# Shaping a nanobody against a Simiduia SCP-2 protein

A phenylalanine sits at the heart of this binding site, in a helical stretch that it shares with two methionines and a second phenylalanine. The target is an SCP-2 sterol transfer family protein from Simiduia, and the binder is a 124-residue nanobody. All structures and effects on binding described here are computed predictions, not laboratory measurements.

Target sequence: MSLTFTQLQQRFEAGFLPEKAAGLDSLFQYVVPDGSNFFMRVAGGALDLSAGDAVDPADLIITLEWHTLEQLLAGELSSMQAFMFGHIKVQGSLSLASRLIELFSTDAQH

Starting nanobody: EVQLVESGGGVVQPGRSLRLSCAASGFTVSGSLMHWVRQAPGKGLEWIGNIFPNGKAFYNPSLKSLVTISRDDSTNTLYLQMNSLRAEDTAIYYCARSEVDEDGDFYYFGADSWGKGTLVTVSS

A model of the two together, with the target as the first chain:
Amino acid sequence: MSLTFTQLQQRFEAGFLPEKAAGLDSLFQYVVPDGSNFFMRVAGGALDLSAGDAVDPADLIITLEWHTLEQLLAGELSSMQAFMFGHIKVQGSLSLASRLIELFSTDAQH
Amino acid sequence: EVQLVESGGGVVQPGRSLRLSCAASGFTVSGSLMHWVRQAPGKGLEWIGNIFPNGKAFYNPSLKSLVTISRDDSTNTLYLQMNSLRAEDTAIYYCARSEVDEDGDFYYFGADSWGKGTLVTVSS
Repeated sequence: MSLTFTQLQQRFEAGFLPEKAAGLDSLFQYVVPDGSNFFMRVAGGALDLSAGDAVDPADLIITLEWHTLEQLLAGELSSMQAFMFGHIKVQGSLSLASRLIELFSTDAQH
Repeated sequence: EVQLVESGGGVVQPGRSLRLSCAASGFTVSGSLMHWVRQAPGKGLEWIGNIFPNGKAFYNPSLKSLVTISRDDSTNTLYLQMNSLRAEDTAIYYCARSEVDEDGDFYYFGADSWGKGTLVTVSS
């Protein structure tokens, strides 16, 4: 059973660490070839998910299949294990990628 | 030419500590996303942790309290400190580098360069 977009947003919000978002005003585009794209804005210490593709250029583009996303959200796979073994591709600054990992610490993704 | 050479492995008793080294040449460790990975006998690869150019390190949650990754820019060397070693930590330990886009964009795959590994055997 696939998550609804509302459930997806709830899962992202549940794992989000606002204290790690200081100074961020960044747009993260998620490309999901076997599912539906969405994007995340992190600004003012908060996140907001939107369906589809952002009109503005994304600061970081994250590409993963839907199954990989579900494993990450269920705590069955850490984001760094997914990066290491090629299940997530990332385009954009390496510094911003490291901040993204901090926003959803591996402990919060259990 | 890019080279990664791990050292510091050997036979150690359970409960002891060990520091592994990864001497790098052909690139700068401090400018790269670097990883430690291990492979126990008869098992697949297990990611241990990494360190980003900005110095942030991230760890496999199951190992987080037992390991520390650091680097020495003056010797271009990556380190893995392991504490309270157990028999299940017996493995070949590898360091690895992730690819970075030449144009300053980051296109992250897994590791693009690997060392030959150093064997750690935890045995009484």

Numbering runs sequentially along each chain, without an antibody scheme. At the start, the binder's framework residues Leu45 and Trp47 cover target Met80, Met84 and Phe85, its CDR2 loop reaches target Leu94, Ser98, Ile101 and Glu102, and its CDR3 loop touches target Val90. Each variant is compared with the parent sequence, meaning the best design so far.

## 1. Y107N+Y108A

Y107N+Y108A, in CDR3, is predicted to strengthen binding. Both tyrosines only graze the target, as do their smaller replacements, but binder Phe109 now rests on target Gly86 and binder Gly110 forms a backbone hydrogen bond with target Phe83. Shedding bulk may let the loop settle closer. This variant becomes the parent sequence.

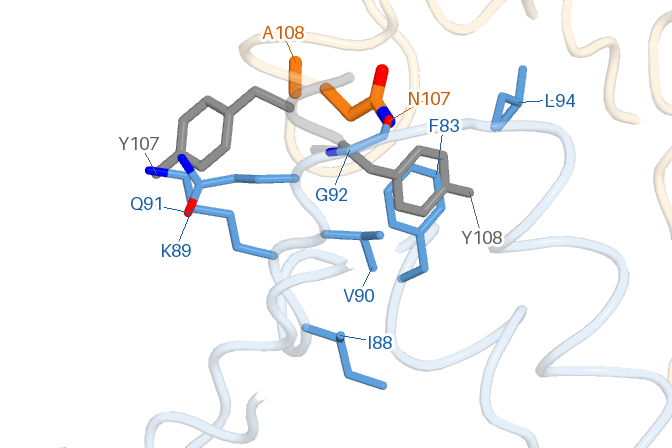
Y107N+Y108A near target Phe83, Lys89 and Val90, with old side chains in gray, new ones in orange and target residues in blue. Only one of the repeated predictions is pictured each time, with dashes for its possible hydrogen bonds; some don't hold up in repeat predictions, and the text doesn't count them.

## 2. G104E+F109Y

With G104E+F109Y in CDR3, predicted affinity is about the same. Binder position 104 has no stable contact with either residue. Binder Tyr109 adds a hydrogen bond to target Lys89 but gives up the phenylalanine's packing on Gly86 and Ile88, possibly an even trade. Neither edit is kept.

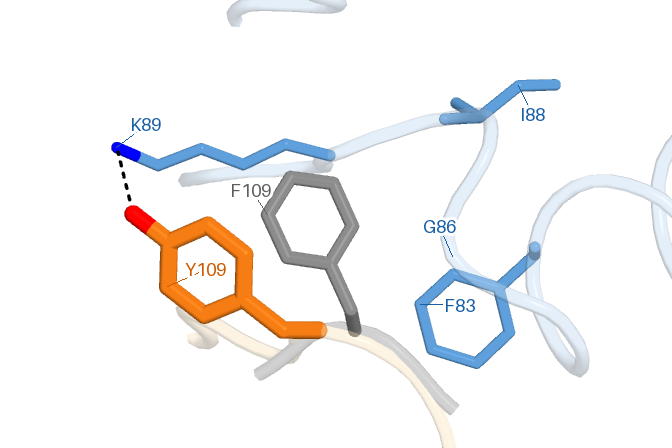
F109Y beside target Gly86, Ile88 and Lys89.

## 3. L33D+F109H

L33D+F109H ranks far worse and is discarded. In the parent sequence, CDR1 Leu33 lies against target Phe83 and Leu94, and CDR3 Phe109 against target Gly86, Ile88 and Lys89. The variant cannot be placed reliably on the target. Burying a charged aspartate among hydrophobic side chains is a plausible cause, though the histidine may contribute.

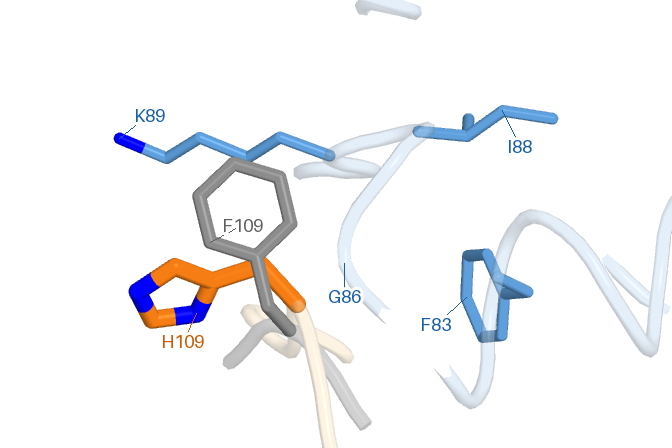
F109H with target Phe83, Gly86, Ile88 and Lys89.

## 4. F52W+P53V

The CDR2 pair F52W+P53V is predicted to weaken binding. Binder Phe52 normally fits among target Met80, Leu94, Ser98 and Ile101, with binder Pro53 also on Leu94. No dependable bound arrangement emerges after the edits. Tryptophan may be too large, or valine may reshape the loop, and both are dropped.

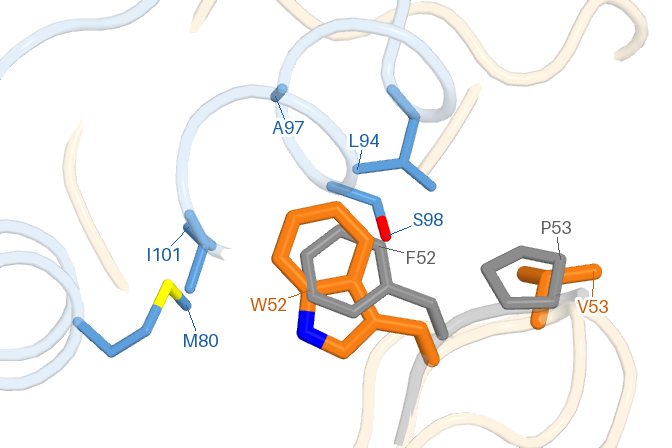
F52W+P53V among target Met80, Leu94, Ser98 and Ile101.

## 5. N107D

N107D leaves the modelled interaction essentially unchanged. Where the binder's asparagine only brushes target Lys89 and Val90, aspartate forms a salt bridge with Lys89 and touches Gln91. The cost of taking water away from the charges may cancel their attraction. Asn107 stays in CDR3.

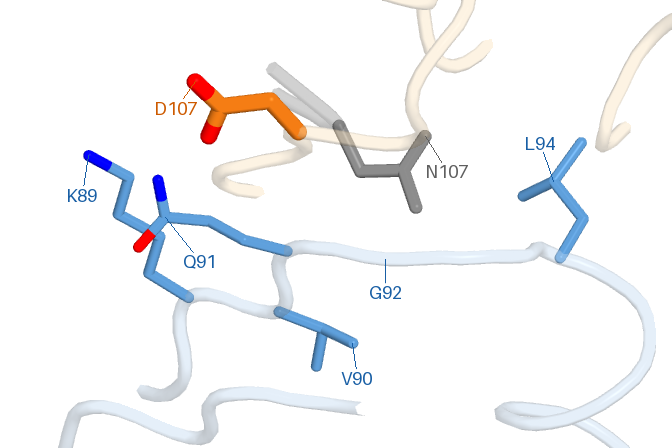
N107D next to target Lys89, Val90 and Gln91.

## 6. L33Y

Predicted affinity decreases sharply with L33Y. The CDR1 leucine nestles against target Phe83 and Leu94, whereas the tyrosine variant has no trustworthy placement. This spot seems to need a compact hydrophobic side chain, which also fits the earlier result with aspartate. The binder keeps Leu33.

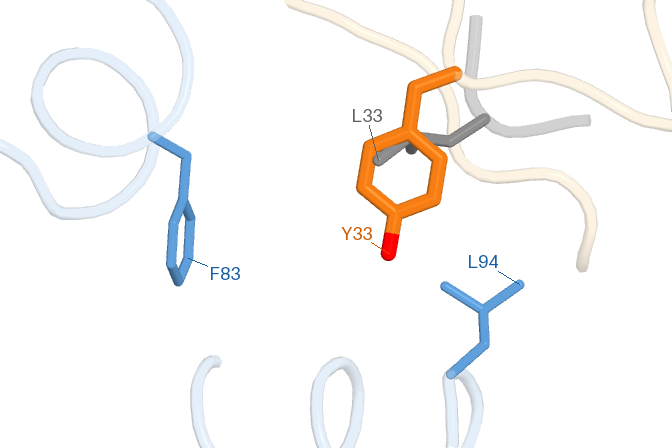
L33Y facing target Phe83 and Leu94.

## 7. P53A

P53A ranks about level with the parent sequence and is not adopted. Alanine retains only a trace of the CDR2 proline's contact with target Leu94, so that contact appears dispensable. The setback in variant 4 therefore more likely comes from adding tryptophan or valine than from losing proline.

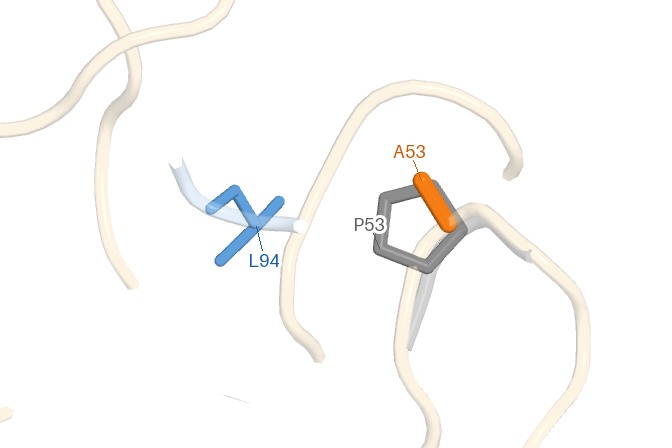
P53A beside target Leu94.

## 8. A108Y

Restoring a CDR3 tyrosine with A108Y makes little difference to predicted affinity. Alanine hardly reaches target Phe83, while tyrosine packs against Phe83 and Val90 and forms a backbone hydrogen bond with Val90, all for no net gain. Since this variant differs from the start only by Y107N, that edit probably accounts for the improvement in variant 1. Binder Ala108 remains.

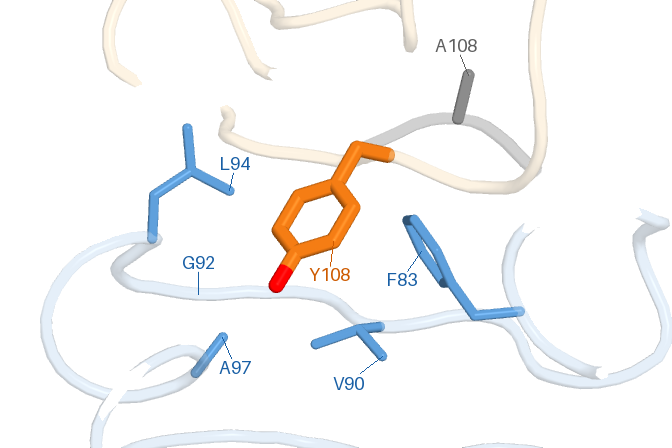
A108Y near target Phe83, Val90 and Leu94.

## 9. A108I

The modelled interaction gets weaker with A108I, and the edit is dropped. Alanine's light touch on target Phe83 gives way to an uncertain binding geometry. Size alone is an unlikely cause, because tyrosine is tolerated here. Isoleucine branches right next to the backbone and may crowd this part of CDR3.

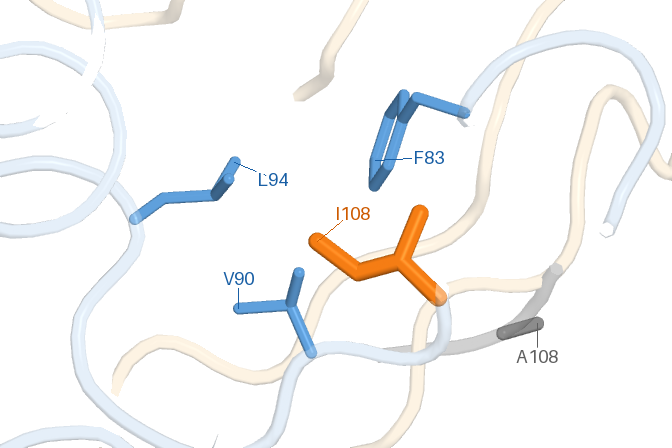
A108I with target Phe83, Val90 and Leu94.

## 10. H35V

H35V is predicted to weaken binding greatly. The CDR1 histidine leans on target Met84, and with valine the nanobody finds no convincing position. The shorter side chain may leave a gap by the methionine or support the binder's own loops less well. The binder retains His35.

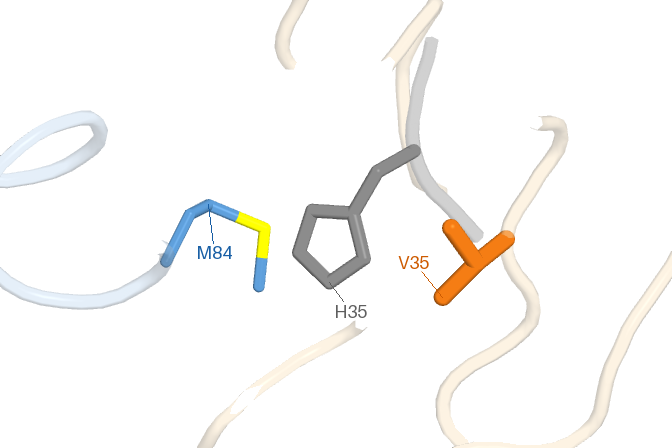
H35V opposite target Met84.

## 11. N54Q+G104E

Predicted affinity holds steady with N54Q+G104E. In CDR2, the longer glutamine turns a marginal contact with target Ser98 into a hydrogen bond, which may merely replace one made with water. Binder position 104 again has no lasting contact. The parent sequence is unchanged.

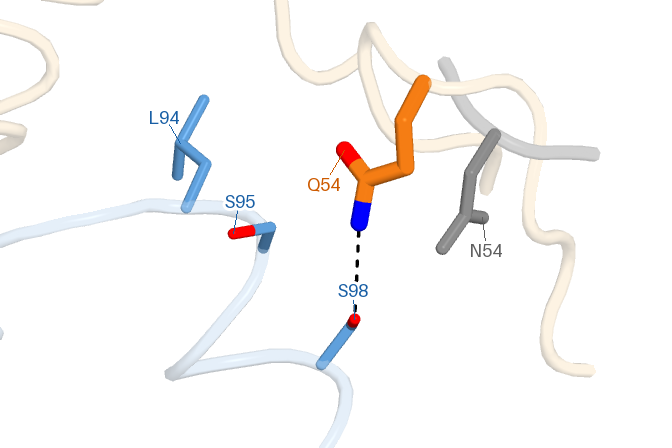
N54Q near target Leu94, Ser95 and Ser98.

## 12. F106I

With F106I in CDR3, predicted affinity is far higher. The phenylalanine has no stable contact in the parent sequence, but isoleucine tucks against target Phe83, Val90 and Leu94, and its backbone hydrogen-bonds to that of target Gly92. A smaller, branched side chain seems to fit this hydrophobic patch while letting the two backbones meet.

Elsewhere, binder Trp47 and Tyr59 pick up target Gln109 and binder Phe58 reaches target Met80, while binder Phe52 loses target Ile101. The edit is carried forward.

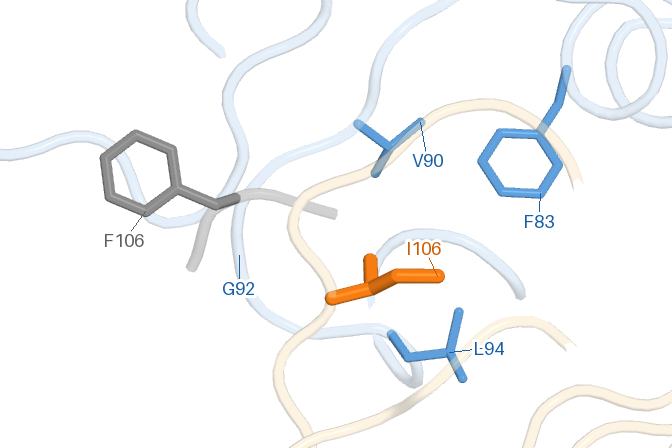
F106I among target Phe83, Val90, Gly92 and Leu94, with the old binder overlaid on the new pose.

## 13. F109S

F109S ranks better and joins the parent sequence. The CDR3 phenylalanine lies across target Gly86, Ile88 and Lys89. Serine keeps the Lys89 contact and makes a hydrogen bond to the Ile88 backbone. A short hydroxyl side chain may suit this accessible backbone better than a ring, whereas the longer tyrosine in variant 2 bonds to Lys89 instead.

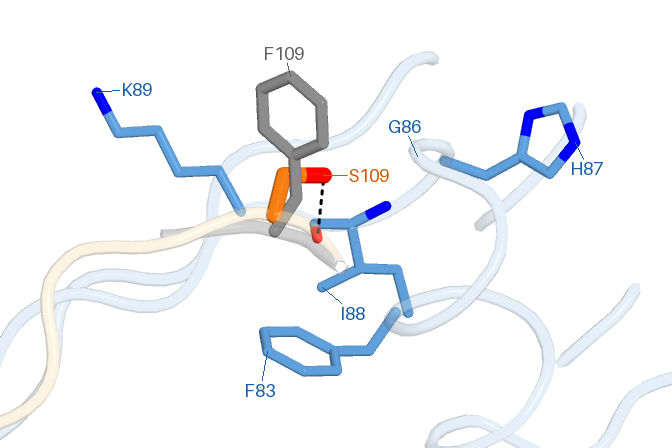
F109S alongside target Gly86, His87, Ile88 and Lys89.

## 14. D105R

The charge reversal D105R has no appreciable effect on predicted binding. Aspartate and arginine both rest against target Gly92, suggesting that charge matters little at this CDR3 position. The binder keeps Asp105.

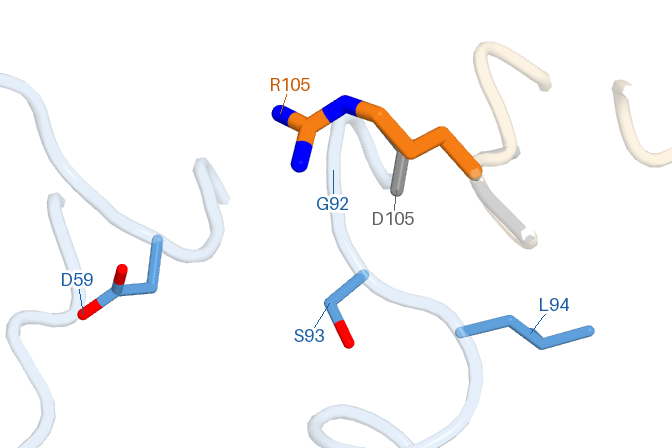
D105R near target Asp59, Gly92 and Ser93.

## 15. F58S

Predicted affinity is lower with F58S, so it is set aside. The CDR2 ring spans target Met80, Ser98, Ile101 and Gln109. Serine offers only a hydrogen bond to Gln109, and binder Tyr59 loses its backbone bond to that residue. The polar contact apparently cannot replace broad hydrophobic coverage here.

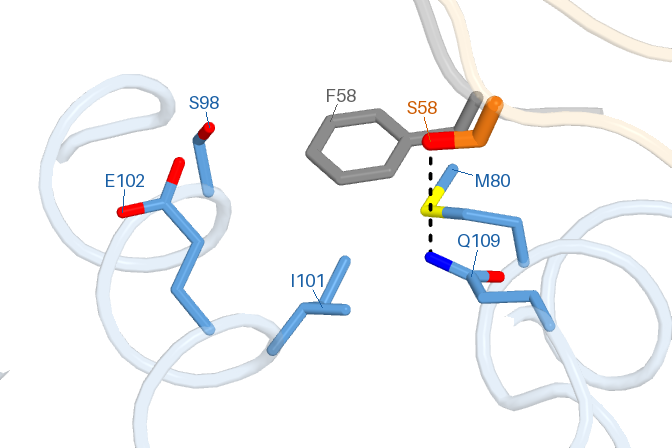
F58S with target Met80, Ser98, Ile101 and Gln109.

## 16. I106L

I106L ranks worse, and isoleucine stays. Leucine touches the same target residues, Phe83, Val90 and Leu94, and preserves the backbone bond to Gly92. Farther away, CDR2 gains contacts with target Ile101 and Glu102, while binder Phe58 loses target Met80 and binder Asn107 loses target Gln91. The local contacts do not explain the result, though different branching may shift how the nanobody sits.

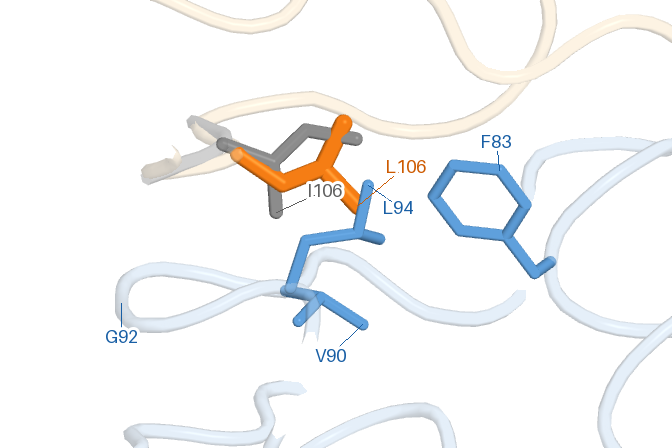
I106L against target Phe83, Val90, Gly92 and Leu94.

## 17. G31K

G31K neither raises nor lowers predicted affinity noticeably. This CDR1 position has no consistent contact with the target as glycine or lysine, so the added charge seems to find no partner. The edit is not retained.

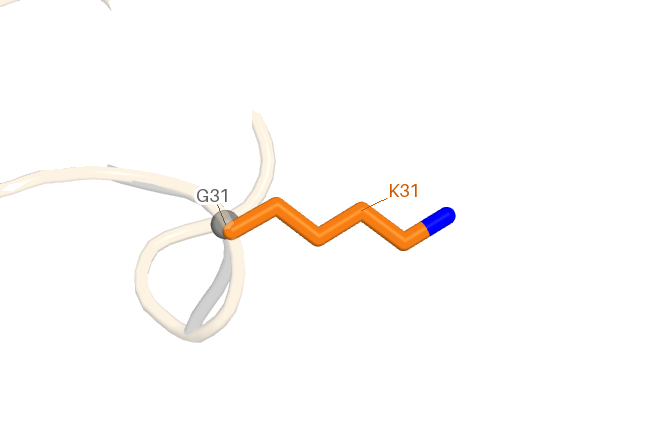
G31K, with no target residue close enough to draw.

## 18. E102D

The modelled interaction is about as strong after E102D in the binder's CDR3. Neither acidic side chain engages the target steadily. Binder Lys56 gains packing against the target's own Glu102, with no evident benefit, and the parent sequence stands.

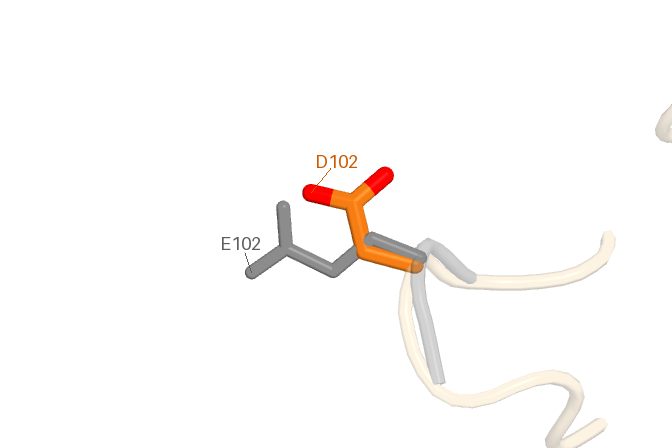
E102D in the binder, with no target residue within drawing range.

## 19. H35Y+G104K

H35Y+G104K is predicted to weaken binding, and neither edit is kept. In CDR1, tyrosine touches target Phe83 and Met84, as histidine does. In CDR3, lysine preserves the backbone hydrogen bond that Gly104 now makes with target Leu94. CDR2 gains some contacts, but binder Phe58 loses target Met80 and binder Ala108 loses target Phe83. Added bulk may displace the interface, though the effects of the two edits cannot be separated.

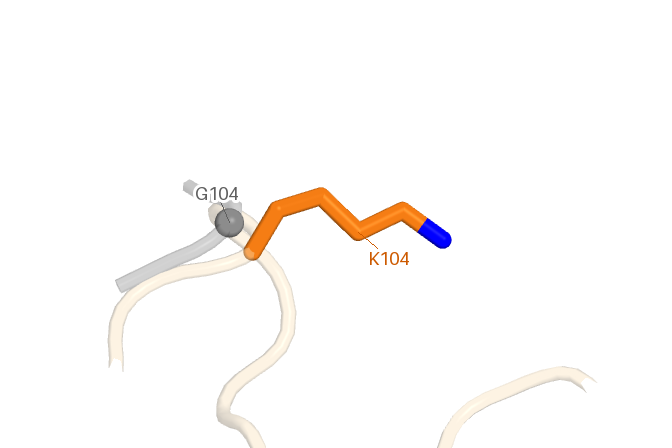
G104K, with no target residue near enough to be shown.

## What this target wants from a binder

The best design is variant 13, which carries F106I+Y107N+Y108A+F109S, all in CDR3. It ranks far better than the start, and its interface is predicted with confidence.

Final sequence: EVQLVESGGGVVQPGRSLRLSCAASGFTVSGSLMHWVRQAPGKGLEWIGNIFPNGKAFYNPSLKSLVTISRDDSTNTLYLQMNSLRAEDTAIYYCARSEVDEDGDINASGADSWGKGTLVTVSS

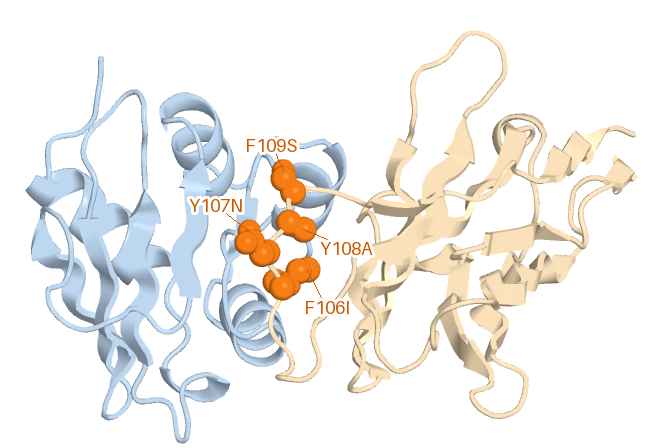
The final complex, with the target in pale blue, the binder in pale orange and the side chains changed by F106I+Y107N+Y108A+F109S as orange spheres.

The predictions favor closely fitted hydrophobic coverage of target Met80, Phe83, Met84 and Leu94. On the binder, that means isoleucine at 106, leucine at 33, histidine at 35 and phenylalanine at 58. Binder Phe52 and the framework residues Val37, Leu45, Trp47 and Trp114 complete this surface, although none is tested alone.

They also favor a CDR3 that lies along the target's backbone. Binder residues 104, 106, 108 and 110 form backbone hydrogen bonds with target Leu94, Gly92, Val90 and Phe83, respectively, and binder Ser109 adds a bond to the backbone of target Ile88. A small polar residue, asparagine or aspartate, suits binder position 107, while 108 accepts alanine or tyrosine.

The single edits to avoid, according to the predictions, are L33Y and H35V above all, followed by F58S, I106L and A108I. The pairs L33D+F109H, F52W+P53V and H35Y+G104K are also disfavored. Changing charges or adding polar contacts at binder positions 31, 54, 105 and 107 brings no further predicted gain, so side-chain shape and backbone pairing appear to matter more here than charge at the periphery.